Researcher: The target is fungalysin from Paxillus involutus ATCC 200175, and the binder is an antibody Fv.

Target sequence: MSLWTRNLTFKSNDLGHDATLVLIFDKDIQGIYRDTSQVCWKALEFPAQGQYSANATFQNQIAFVKPEVEGGVIVGASAYTFVGFGQQTTLTKDGNNAYKFSTPAVVMGLPGMKNGCPDSEDVAMGIAGSNPGAPPVPALYFSDVPSKALLNSQFNPDLSAYITSQYREGEIIRGQVSSPVIWNYNLARLRESTTWALTYDPATGQYMLTQE

Starting design: VH: DVQLQESGPSLVKPSQTLSLTCSVTGDSITNNFWSWIRKFPGNRLEYMGFVASEDLTNYNPSLKSRISITRDTSKNQYYLDLNSVTTEDTATYYCANNLLEYWGQGTLVTVSA VL: DIVLTQSPATLSVTPGNSVSLSCRASQSVFGYLHWYQQKSHESPRLLIKYASRLMSGIPSRFSGSGSGTDFTLSINSVETEDFGMYFCQQSNDDPVTFGGGTKLEIK

In silico complex, binder last:
């Protein structure tokens, strides 16, 4: 399994309204863990007037994160590690109660993350950023992962887009997004670079994303 | 639609190396992790190990000094080598993907003097 | 290693009746327990993954339940093509291990 990248370019031209395009991954991952929340992965703001372009880059490299949360938003990480295909890592607290992830190693069973802490822990799954060495961008949030439990890292890159100002990047989404899905694609099925035009149709009152 | 097929000798003498080939069709071998499993007489199954896309491997500790799993991306094949076999290595050997969703048909290998 | 103990070792049933097969783990595997069927002269076939998720193409008379250490595979109204061996397998801990199997045979 090799790493691949998807570059998504979203453009507007005289949209007529300020709009926020929110990108959210599906929470249907391989595994058993049920207490999963989506996270607002990207929130791209488009002005009402003029031409504008915004980008989102996805790489199929996943990280596990011990998140720092303030007001329902992931604002940082106490620890994180990127995992490769087939690798598993274990979250622990060291002798100073600091969180760490073990060096990832390939396993015969399911890849992912084990909670090696004595208590249940909240954990996030993140996506590699565009810069080498940048911390991961959160995509999914897992509440109360039991001690010794495994989270599977087999992530399905099914991405949905919404027009809503309700969320900001890193915000844990409780429940469902109330706005309609205007765009949905599995990123593994797209070309490496794609460009999408954001338009507003006054006849229907709806936003659309169409491929250029 | 991925297909796997084992090939190799059906009879191996004790102390020799058992060598098997798995041929993969319908996908590139670089797109998955590839496993060997064996079933002993009496229906006991044992997961033997896998080879990953970068020729990284992980082996059942019960076999670790005797087993080698390798791949050849140009032939779209991967291989099992089990050294110093005894009659207790008599089993049906299966190749499979890492998630054990796709299995080969199996090949019986008898270890006998 | 996690030991999976399947019971009974053999289960005789008249077609049309329902059966339940047990798999017990020596320690918790949470829900990372999978079920396979193996008919004579065939390779294993994955029926259920993650304790209860039925694989595509598997008849709905098969179902799975359980978590932690105790798991059950149920077959409602057994059909003649269902006879054979059934194995459970855990993927929570390395090494991956299998149960000893339950043979389902005609009564």
């Amino acid at each position: 399994m090799s790493l691949w990248t998807r570059n998504l370019t979203f453009k507007s031209n005289d949209l007529g309204h300020d709009a926020t395009l929110v990108l959210i991954f599906d929470k249907d991952i391989q595994g058993i863990y049920r207490d999963t929340s989506q996270v607002c992965w990207k929130a791209l703001e488009f002005p009402a007037q003029g031409q504008y372009s915004a980008n989102a880059t996805f790489q199929n490299q996943i990280a596990f994160v011990k998140p720092e949360v303030e007001g329902g938003v992931i604002v940082g990480a106490s620890a994180y590690t990127f995992v490769g295909f087939g690798q598993q890592t274990t979250l622990t607290k060291d002798g100073n109660n600091a969180y760490k992830f073990s060096t990832p190693a390939v396993v015969m069973g399911l890849p992912g993350m084990k909670n090696g802490c004595p208590d249940s822990e909240d954990v996030a799954m993140g996506i590699a950023g565009s810069n080498p060495g940048a911390p991961p961008v959160p995509a999914l949030y897992f509440s109360d992962v039991p001690s010794k439990a495994l989270l599977n890292s087999q992530f399905n890159p099914d991405l949905s887009a919404y027009i809503t100002s309700q969320y900001r990047e890193g915000e844990i989404i409780r429940g469902q997004v109330s706005s309609p899905v205007i765009w949905n694609y599995n990123l593994a099925r797209l070309r490496e670079s794609t460009t999408w035009a954001l338009t507003y149709d006054p006849a229907t009152g709806q936003y659309m994303l169409t491929q250029e | 639609d991925v297909q796997l097929q084992e090939s190799g000798p059906s009879l191996v003498k004790p102390s020799q190396t058992l060598s098997l080939t798995c041929s993969v069709t319908g996908d590139s071998i670089t797109n998955n992790f590839w496993s060997w499993i064996r079933k002993f007489p009496g229906n006991r199954l044992e997961y033997m190990g896998f080879v990953a896309s970068e020729d990284l491997t992980n082996y059942n500790p019960s076999l670790k000094s005797r087993i080698s799993i390798t791949r050849d991306t140009s032939k779209n094949q991967y291989y099992l080598d089990l050294n110093s076999v005894t009659t207790e290595d008599t089993a049906t050997y299966y190749c499979a993907n890492n998630l054990l969703e796709y299995w080969g048909q199996g090949t019986l290998v008898t270890v006998s003097a | 290693d996690i030991v999976l103990t399947q019971s009974p070792a053999t289960l005789s049933v008249t077609p049309g009746n329902s059966v339940s097969l047990s798999c017990r783990a020596s320690q918790s595997v949470f829900g990372y327990l999978h079920w396979y069927q193996q008919k004579s002269h065939e390779s294993p076939r994955l029926l259920i993954k993650y304790a209860s998720r039925l694989m595509s193409g598997i008849p709905s008379r098969f179902s799975g339940s359980g978590s932690g250490t105790d798991f059950t595979l149920s077959i409602n109204s057994v059909e003649t093509e269902d006879f054979g061996m059934y194995f459970c397998q855990q993927s929570n801990d390395d090494p991956v291990t299998f149960g000893g199997g339950t043979k389902l045979e005609i009564k």

How does this design sit on the target?

Modeller: Every structure and outcome here is computed, and none is measured. Numbering runs sequentially along each chain. Heavy-chain Y47, F50 and N58 and light-chain D94 and V96 surround target M108. Light-chain Y32 lies against target I32, L110 and L150, and light-chain D93 forms a salt bridge with target K114. Heavy-chain F33 covers target F85 and G86.

Researcher: Where does the heavy-chain N32K mutant stand relative to the starting design?

Modeller: Behind it in predicted binding, so the start remains the working design. This CDR-H1 asparagine only grazes target M1. The lysine mutant cannot be placed reliably, so its contacts offer no explanation.

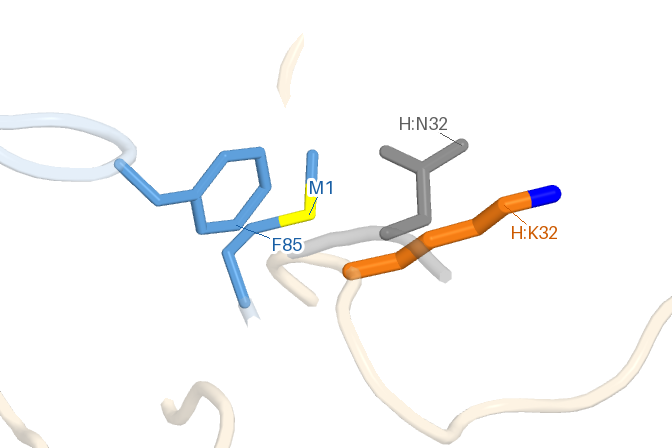
Heavy-chain N32K is shown with the old side chain in gray, the new one in orange, and target M1 and F85 in blue. Here and below, any dashes link polar atoms that lie close in one sampled model; only those that persist from model to model count as bonds in the text.

Researcher: Say what heavy-chain N58K does to the interaction.

Modeller: It is predicted to tighten it greatly, and this becomes the working design. In CDR-H2, lysine keeps the asparagine's hydrogen bond to the target V106 backbone and its contact with M108, while adding packing against V106. Light-chain P95 also meets target M108, though heavy-chain F50 loses target V107. Lysine's longer hydrocarbon stem probably suits this nonpolar patch.

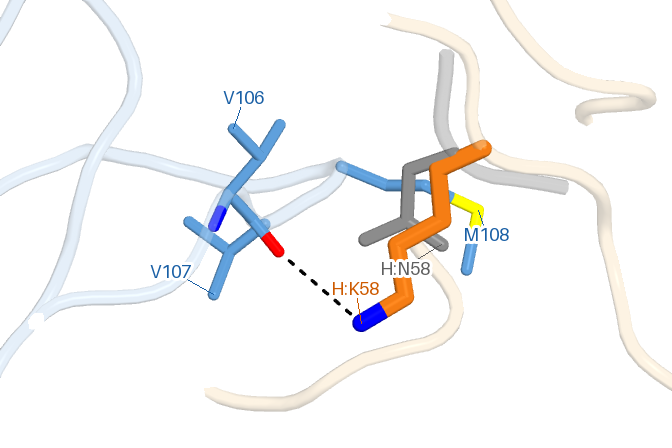
Heavy-chain N58K is shown with target V106, V107 and M108.

Researcher: Should I prioritize heavy-chain F50L with light-chain N92Q?

Modeller: Yes, predicted binding rises, and both mutations carry forward. Leucine rests on target V106 and M108 as phenylalanine does. The CDR-L3 glutamine keeps a backbone hydrogen bond to target K114 and adds a bond to the target K148 backbone, plausibly through its longer reach. Hydrogen bonds disappear between heavy-chain K58 and target V106, light-chain K49 and target Q30, and light-chain S91 and target L110. Neither mutation can be credited alone.

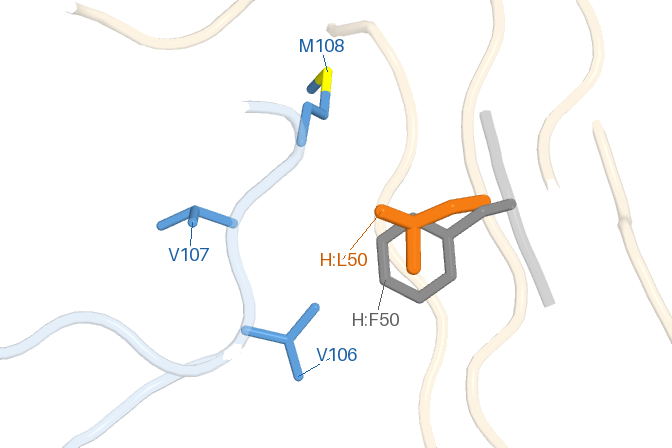
Heavy-chain F50L appears beside target V106, V107 and M108.

Researcher: Will the target be bound less tightly after light-chain D93S?

Modeller: Yes, less tightly in the prediction, so aspartate stays. Its salt bridge with target K114 becomes a hydrogen bond from serine. A neutral hydroxyl seems a poorer partner for that positive charge than a carboxylate.

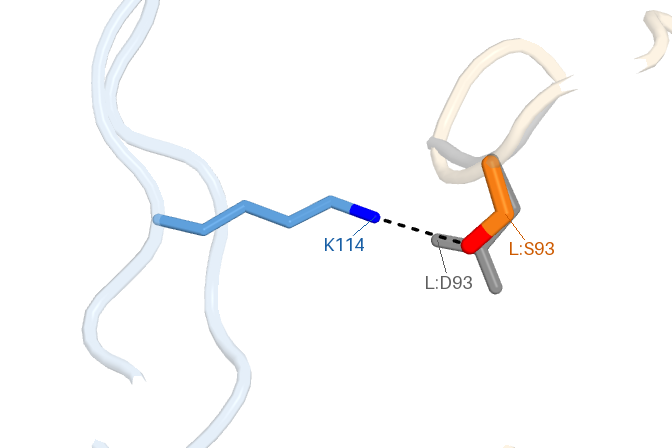
Light-chain D93S is shown with target K114.

Researcher: Does heavy-chain A52F do anything to binding at all?

Modeller: Not really; it is predicted to be about neutral and is not kept. Alanine has no stable target contact, whereas phenylalanine reaches from CDR-H2 to target M1 and F85. Touching more of the target does not necessarily help.

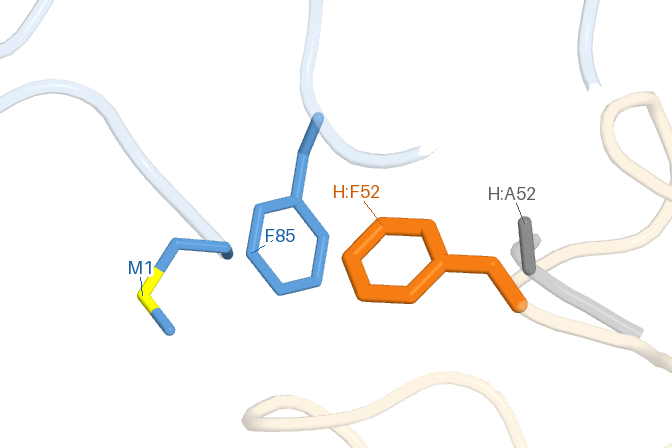
Heavy-chain A52F is drawn with target M1 and F85.

Researcher: Where does light-chain M55E stand against the working design?

Modeller: About level in computed binding, so methionine stays. Neither side chain makes lasting contact with the target from this CDR-L2 position. Light-chain R53 comes near target R34, another positive charge, without an evident net penalty.

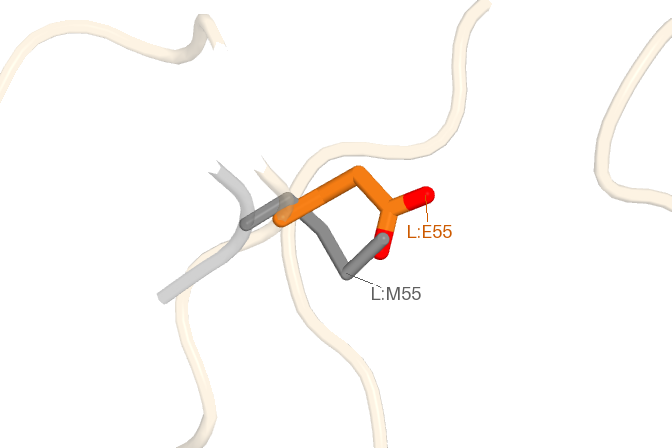
Light-chain M55E is shown with no target residue close enough to draw.

Researcher: Tell me what heavy-chain N32K and K58Y together do to the interaction.

Modeller: They loosen the modelled interaction greatly, and both are dropped. Lysine at 32 loses the asparagine's faint touch on target M1, while tyrosine at 58 still lies against target M108. Light-chain Q92 gains a hydrogen bond to the target L150 backbone, and light-chain D94 loses its packing on target V107. A rigid ring may fit less well than flexible lysine at 58, but N32K is unfavorable alone in the starting design, so the blame cannot be apportioned.

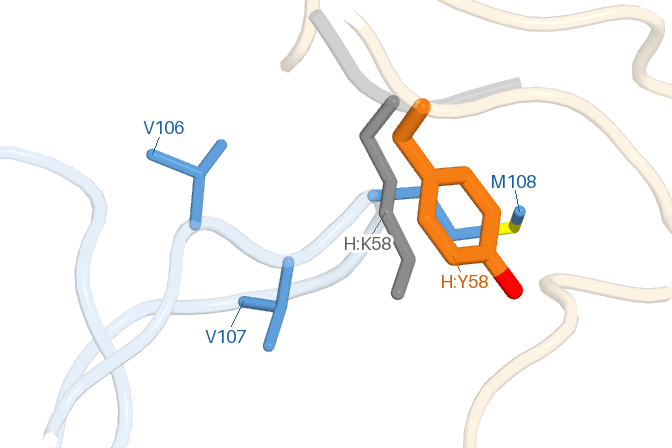
Heavy-chain K58Y appears with target V106, V107 and M108.

Researcher: Should I prioritize heavy-chain N31I when choosing binders to make?

Modeller: There is no particular reason to; expected binding is about unchanged, and asparagine stays. The mutation trades a glancing contact with target M1 for one with F85. Isoleucine probably buries too little surface there to matter.

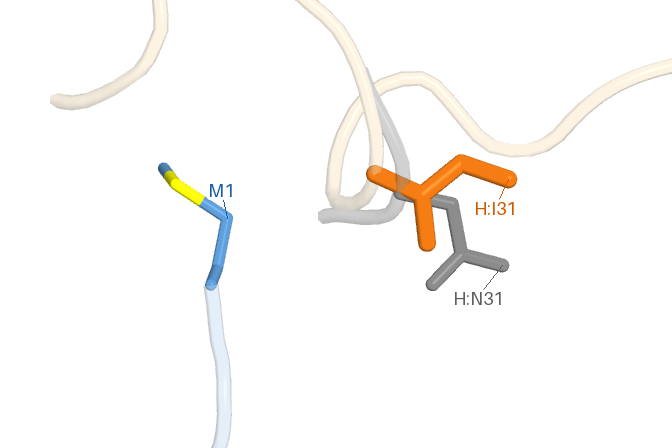
Heavy-chain N31I is shown with target M1.

Researcher: Will the target be held less tightly after heavy-chain Y59L and N98D?

Modeller: No, about equally tightly by prediction, and neither is adopted. Both positions, in CDR-H2 and CDR-H3 respectively, only brush target M108 before and after, which may explain the tolerance. Light-chain K49 regains its hydrogen bond to target Q30.

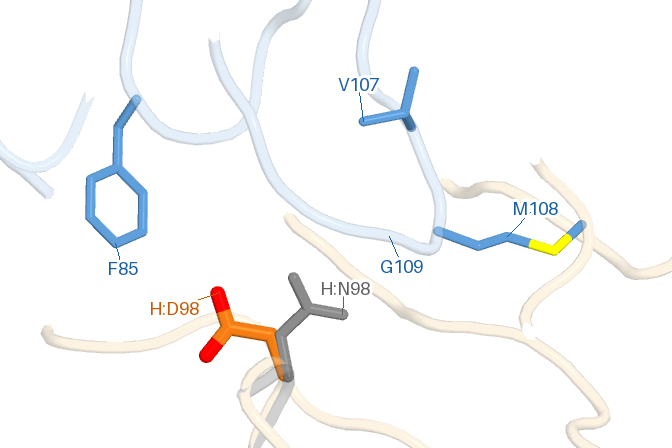
Heavy-chain N98D is drawn with target F85, V107, M108 and G109.

Researcher: Does light-chain P95I affect binding at all?

Modeller: Yes, it weakens predicted binding, so proline stays. Proline sits against target M108, which isoleucine scarcely reaches. The salt bridge to target K114 shifts from light-chain D93 to D94, which gains a backbone hydrogen bond with target G109 but loses packing on V107. Heavy-chain F33 loses contact with target M1, while light-chain K49 bonds to target Q30. Proline's constrained backbone may hold CDR-L3 in a shape that fits the target.

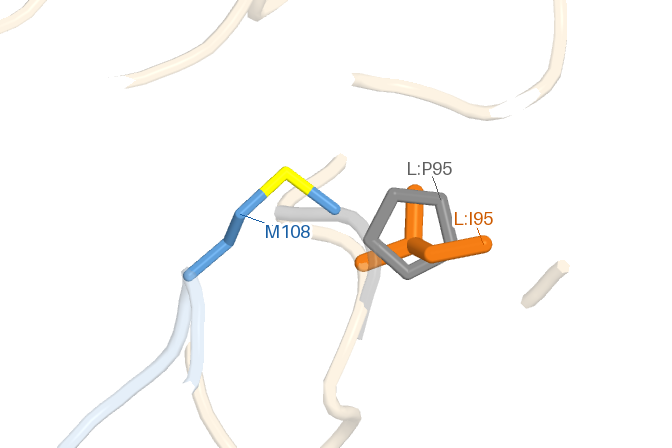
Light-chain P95I appears beside target M108.

Researcher: Where does the mutant with heavy-chain K58Y and L99F stand?

Modeller: Far behind the working design in predicted binding, so it is set aside. Beforehand, the lysine contacts target M108 and the CDR-H3 leucine skims target L110 and Q154. The mutant has no dependable pose to explain the loss. Both pairs containing K58Y fare very poorly, which casts suspicion on tyrosine without isolating it.

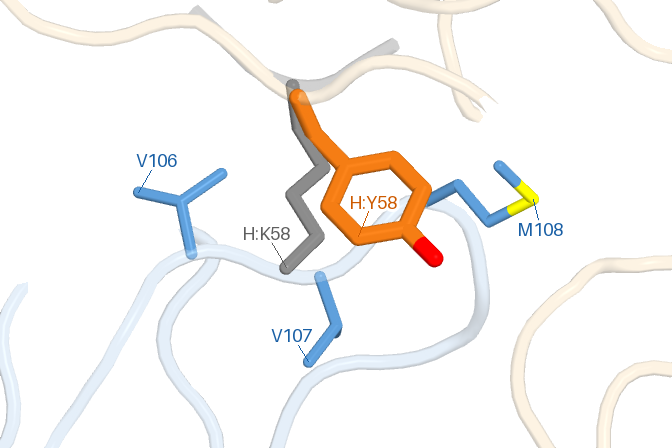
Heavy-chain K58Y is shown alongside target V106, V107 and M108.

Researcher: Say what heavy-chain N32W does to the interaction.

Modeller: Nothing notable; the predicted interaction holds, and asparagine is retained. Its marginal contact with target M1 goes, tryptophan finds no steady partner, and heavy-chain F33 also loses M1. Since such a large residue is tolerated, lysine's setback here may reflect charge more than size.

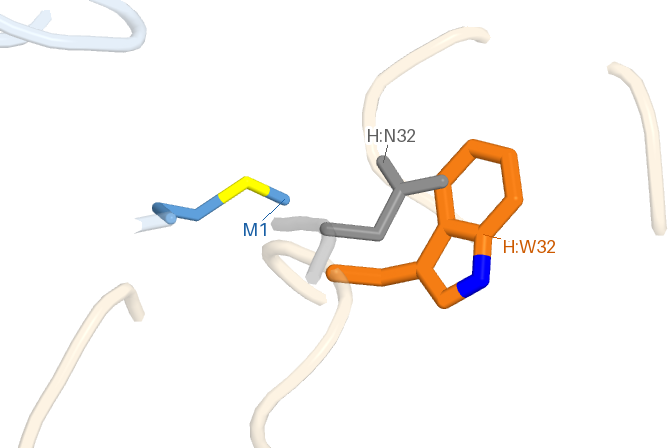
Heavy-chain N32W is drawn with target M1.

Researcher: Does light-chain Y50W deserve priority?

Modeller: Not particularly; computed binding is much the same, so tyrosine stays. It lies against target Q30, I32 and L110 and hydrogen-bonds to N152 and Q154. Tryptophan rests on target G31 and I32 without those bonds. An aromatic face near I32 may be what matters at this CDR-L2 position.

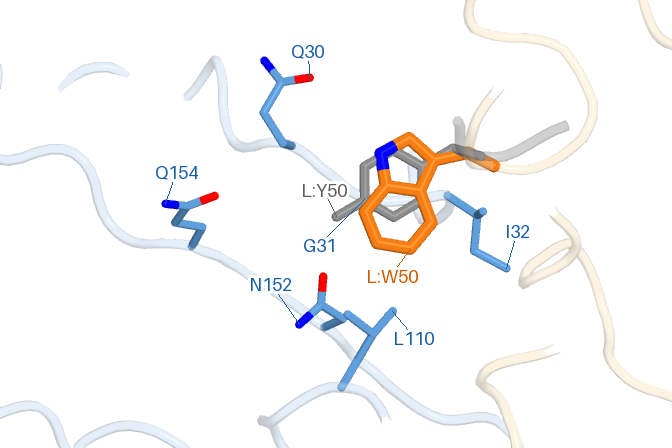
Light-chain Y50W appears with target Q30, G31, I32, L110, N152 and Q154.

Researcher: Will the target be bound less tightly after light-chain D94Q?

Modeller: No, more tightly according to the prediction, and this becomes the working design. Glutamine keeps the packing on target V107 and M108 and the hydrogen bond to the M108 backbone, but gives up the bond to G109. Light-chain V96 exchanges packing on target M108 for a backbone-to-backbone hydrogen bond with it. Light-chain Q92 gains a bond to the target L150 backbone, and light-chain K49 to target Q30. A neutral amide may be easier to bury beside nonpolar residues than a carboxylate, though the surrounding changes could also contribute.

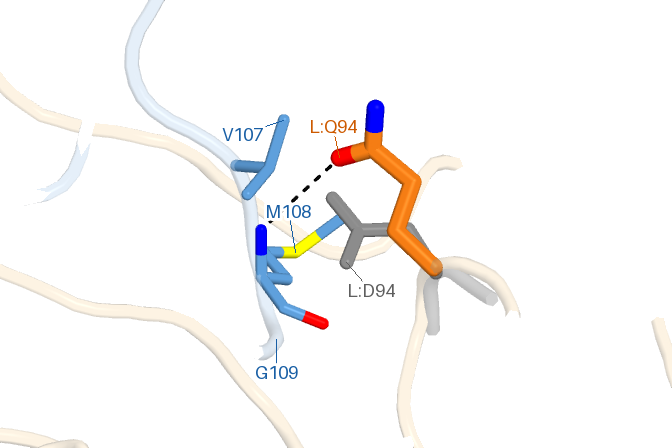
Light-chain D94Q is shown with target V107, M108 and G109.

Researcher: Does heavy-chain A52F do anything to binding in this working design?

Modeller: Yes, it is predicted to weaken it, so alanine stays despite having no persistent contact. Phenylalanine meets target F85 but lacks the M1 contact seen before light-chain D94Q. That does not clearly explain the loss, but a mutation that is neutral in one background can evidently be costly in another.

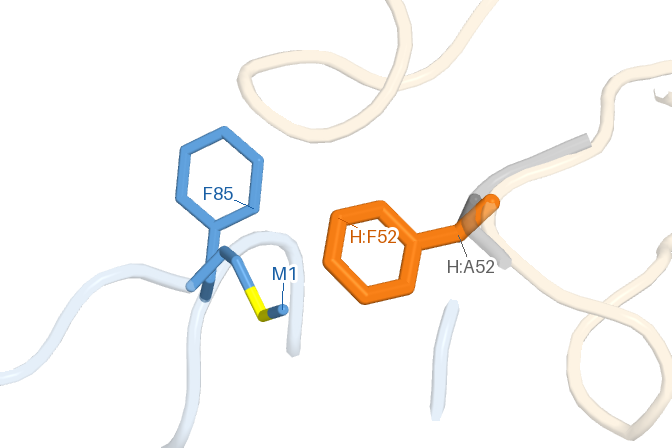
Heavy-chain A52F appears beside target M1 and F85.

Researcher: Where do heavy-chain N31D and A52F together stand against the working design?

Modeller: Behind it in modelled binding, and neither carries forward. Position 31 shifts from grazing target M1 to grazing F85, and phenylalanine again adds packing on F85. Heavy-chain L50 loses target M108, and light-chain K49 loses its bond to target Q30. A52F alone also falls behind, so it may account for the result, and aspartate does not rescue it.

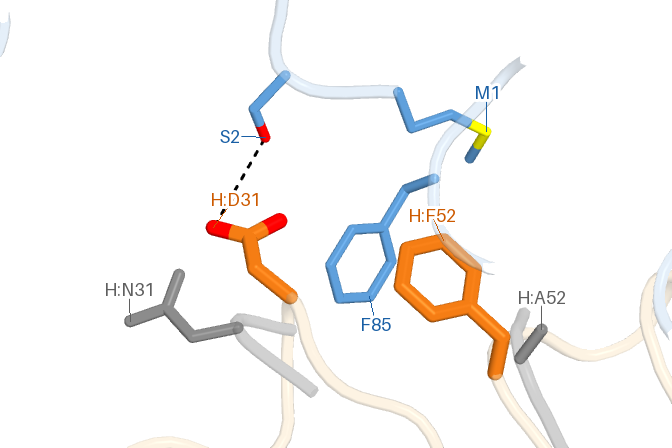
Heavy-chain N31D and A52F are drawn with target M1, S2 and F85.

Researcher: Which design comes out best overall?

Modeller: The one carrying heavy-chain F50L and N58K with light-chain N92Q and D94Q. Its predicted binding is far better than the starting design's, with moderate confidence in the modelled interface.

Final design: VH: DVQLQESGPSLVKPSQTLSLTCSVTGDSITNNFWSWIRKFPGNRLEYMGLVASEDLTKYNPSLKSRISITRDTSKNQYYLDLNSVTTEDTATYYCANNLLEYWGQGTLVTVSA VL: DIVLTQSPATLSVTPGNSVSLSCRASQSVFGYLHWYQQKSHESPRLLIKYASRLMSGIPSRFSGSGSGTDFTLSINSVETEDFGMYFCQQSQDQPVTFGGGTKLEIK

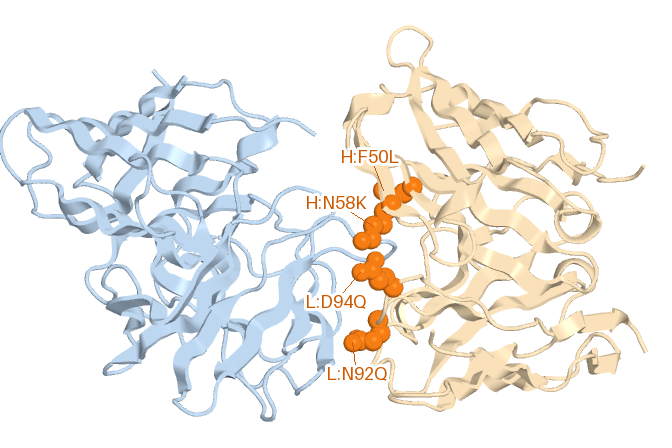
The whole final complex shows the target in pale blue and the binder in pale orange, with side chains that differ from the start as orange spheres.

Researcher: What does this target want from a binder?

Modeller: The predictions favor nonpolar packing around target V106 to M108, combined with hydrogen bonds to the target backbone. On the heavy chain, that means lysine at 58, with leucine at 50 supported only alongside light-chain Q92. On the light chain, they favor long, neutral amides at 92 and 94, a negative charge at 93 facing target K114, and proline at 95. Either tyrosine or tryptophan serves at light-chain 50. Heavy-chain F33 and Y47 and light-chain F30 and Y32 supply further aromatic packing, though no mutant probes them.

The predictions argue against light-chain S93 and I95, heavy-chain K32, the pairs containing heavy-chain Y58, and heavy-chain F52 once light-chain Q94 is present. Mutations at positions with little or no target contact bring no predicted gain, so the favored places to refine are those already pressed against the target's M108 loop.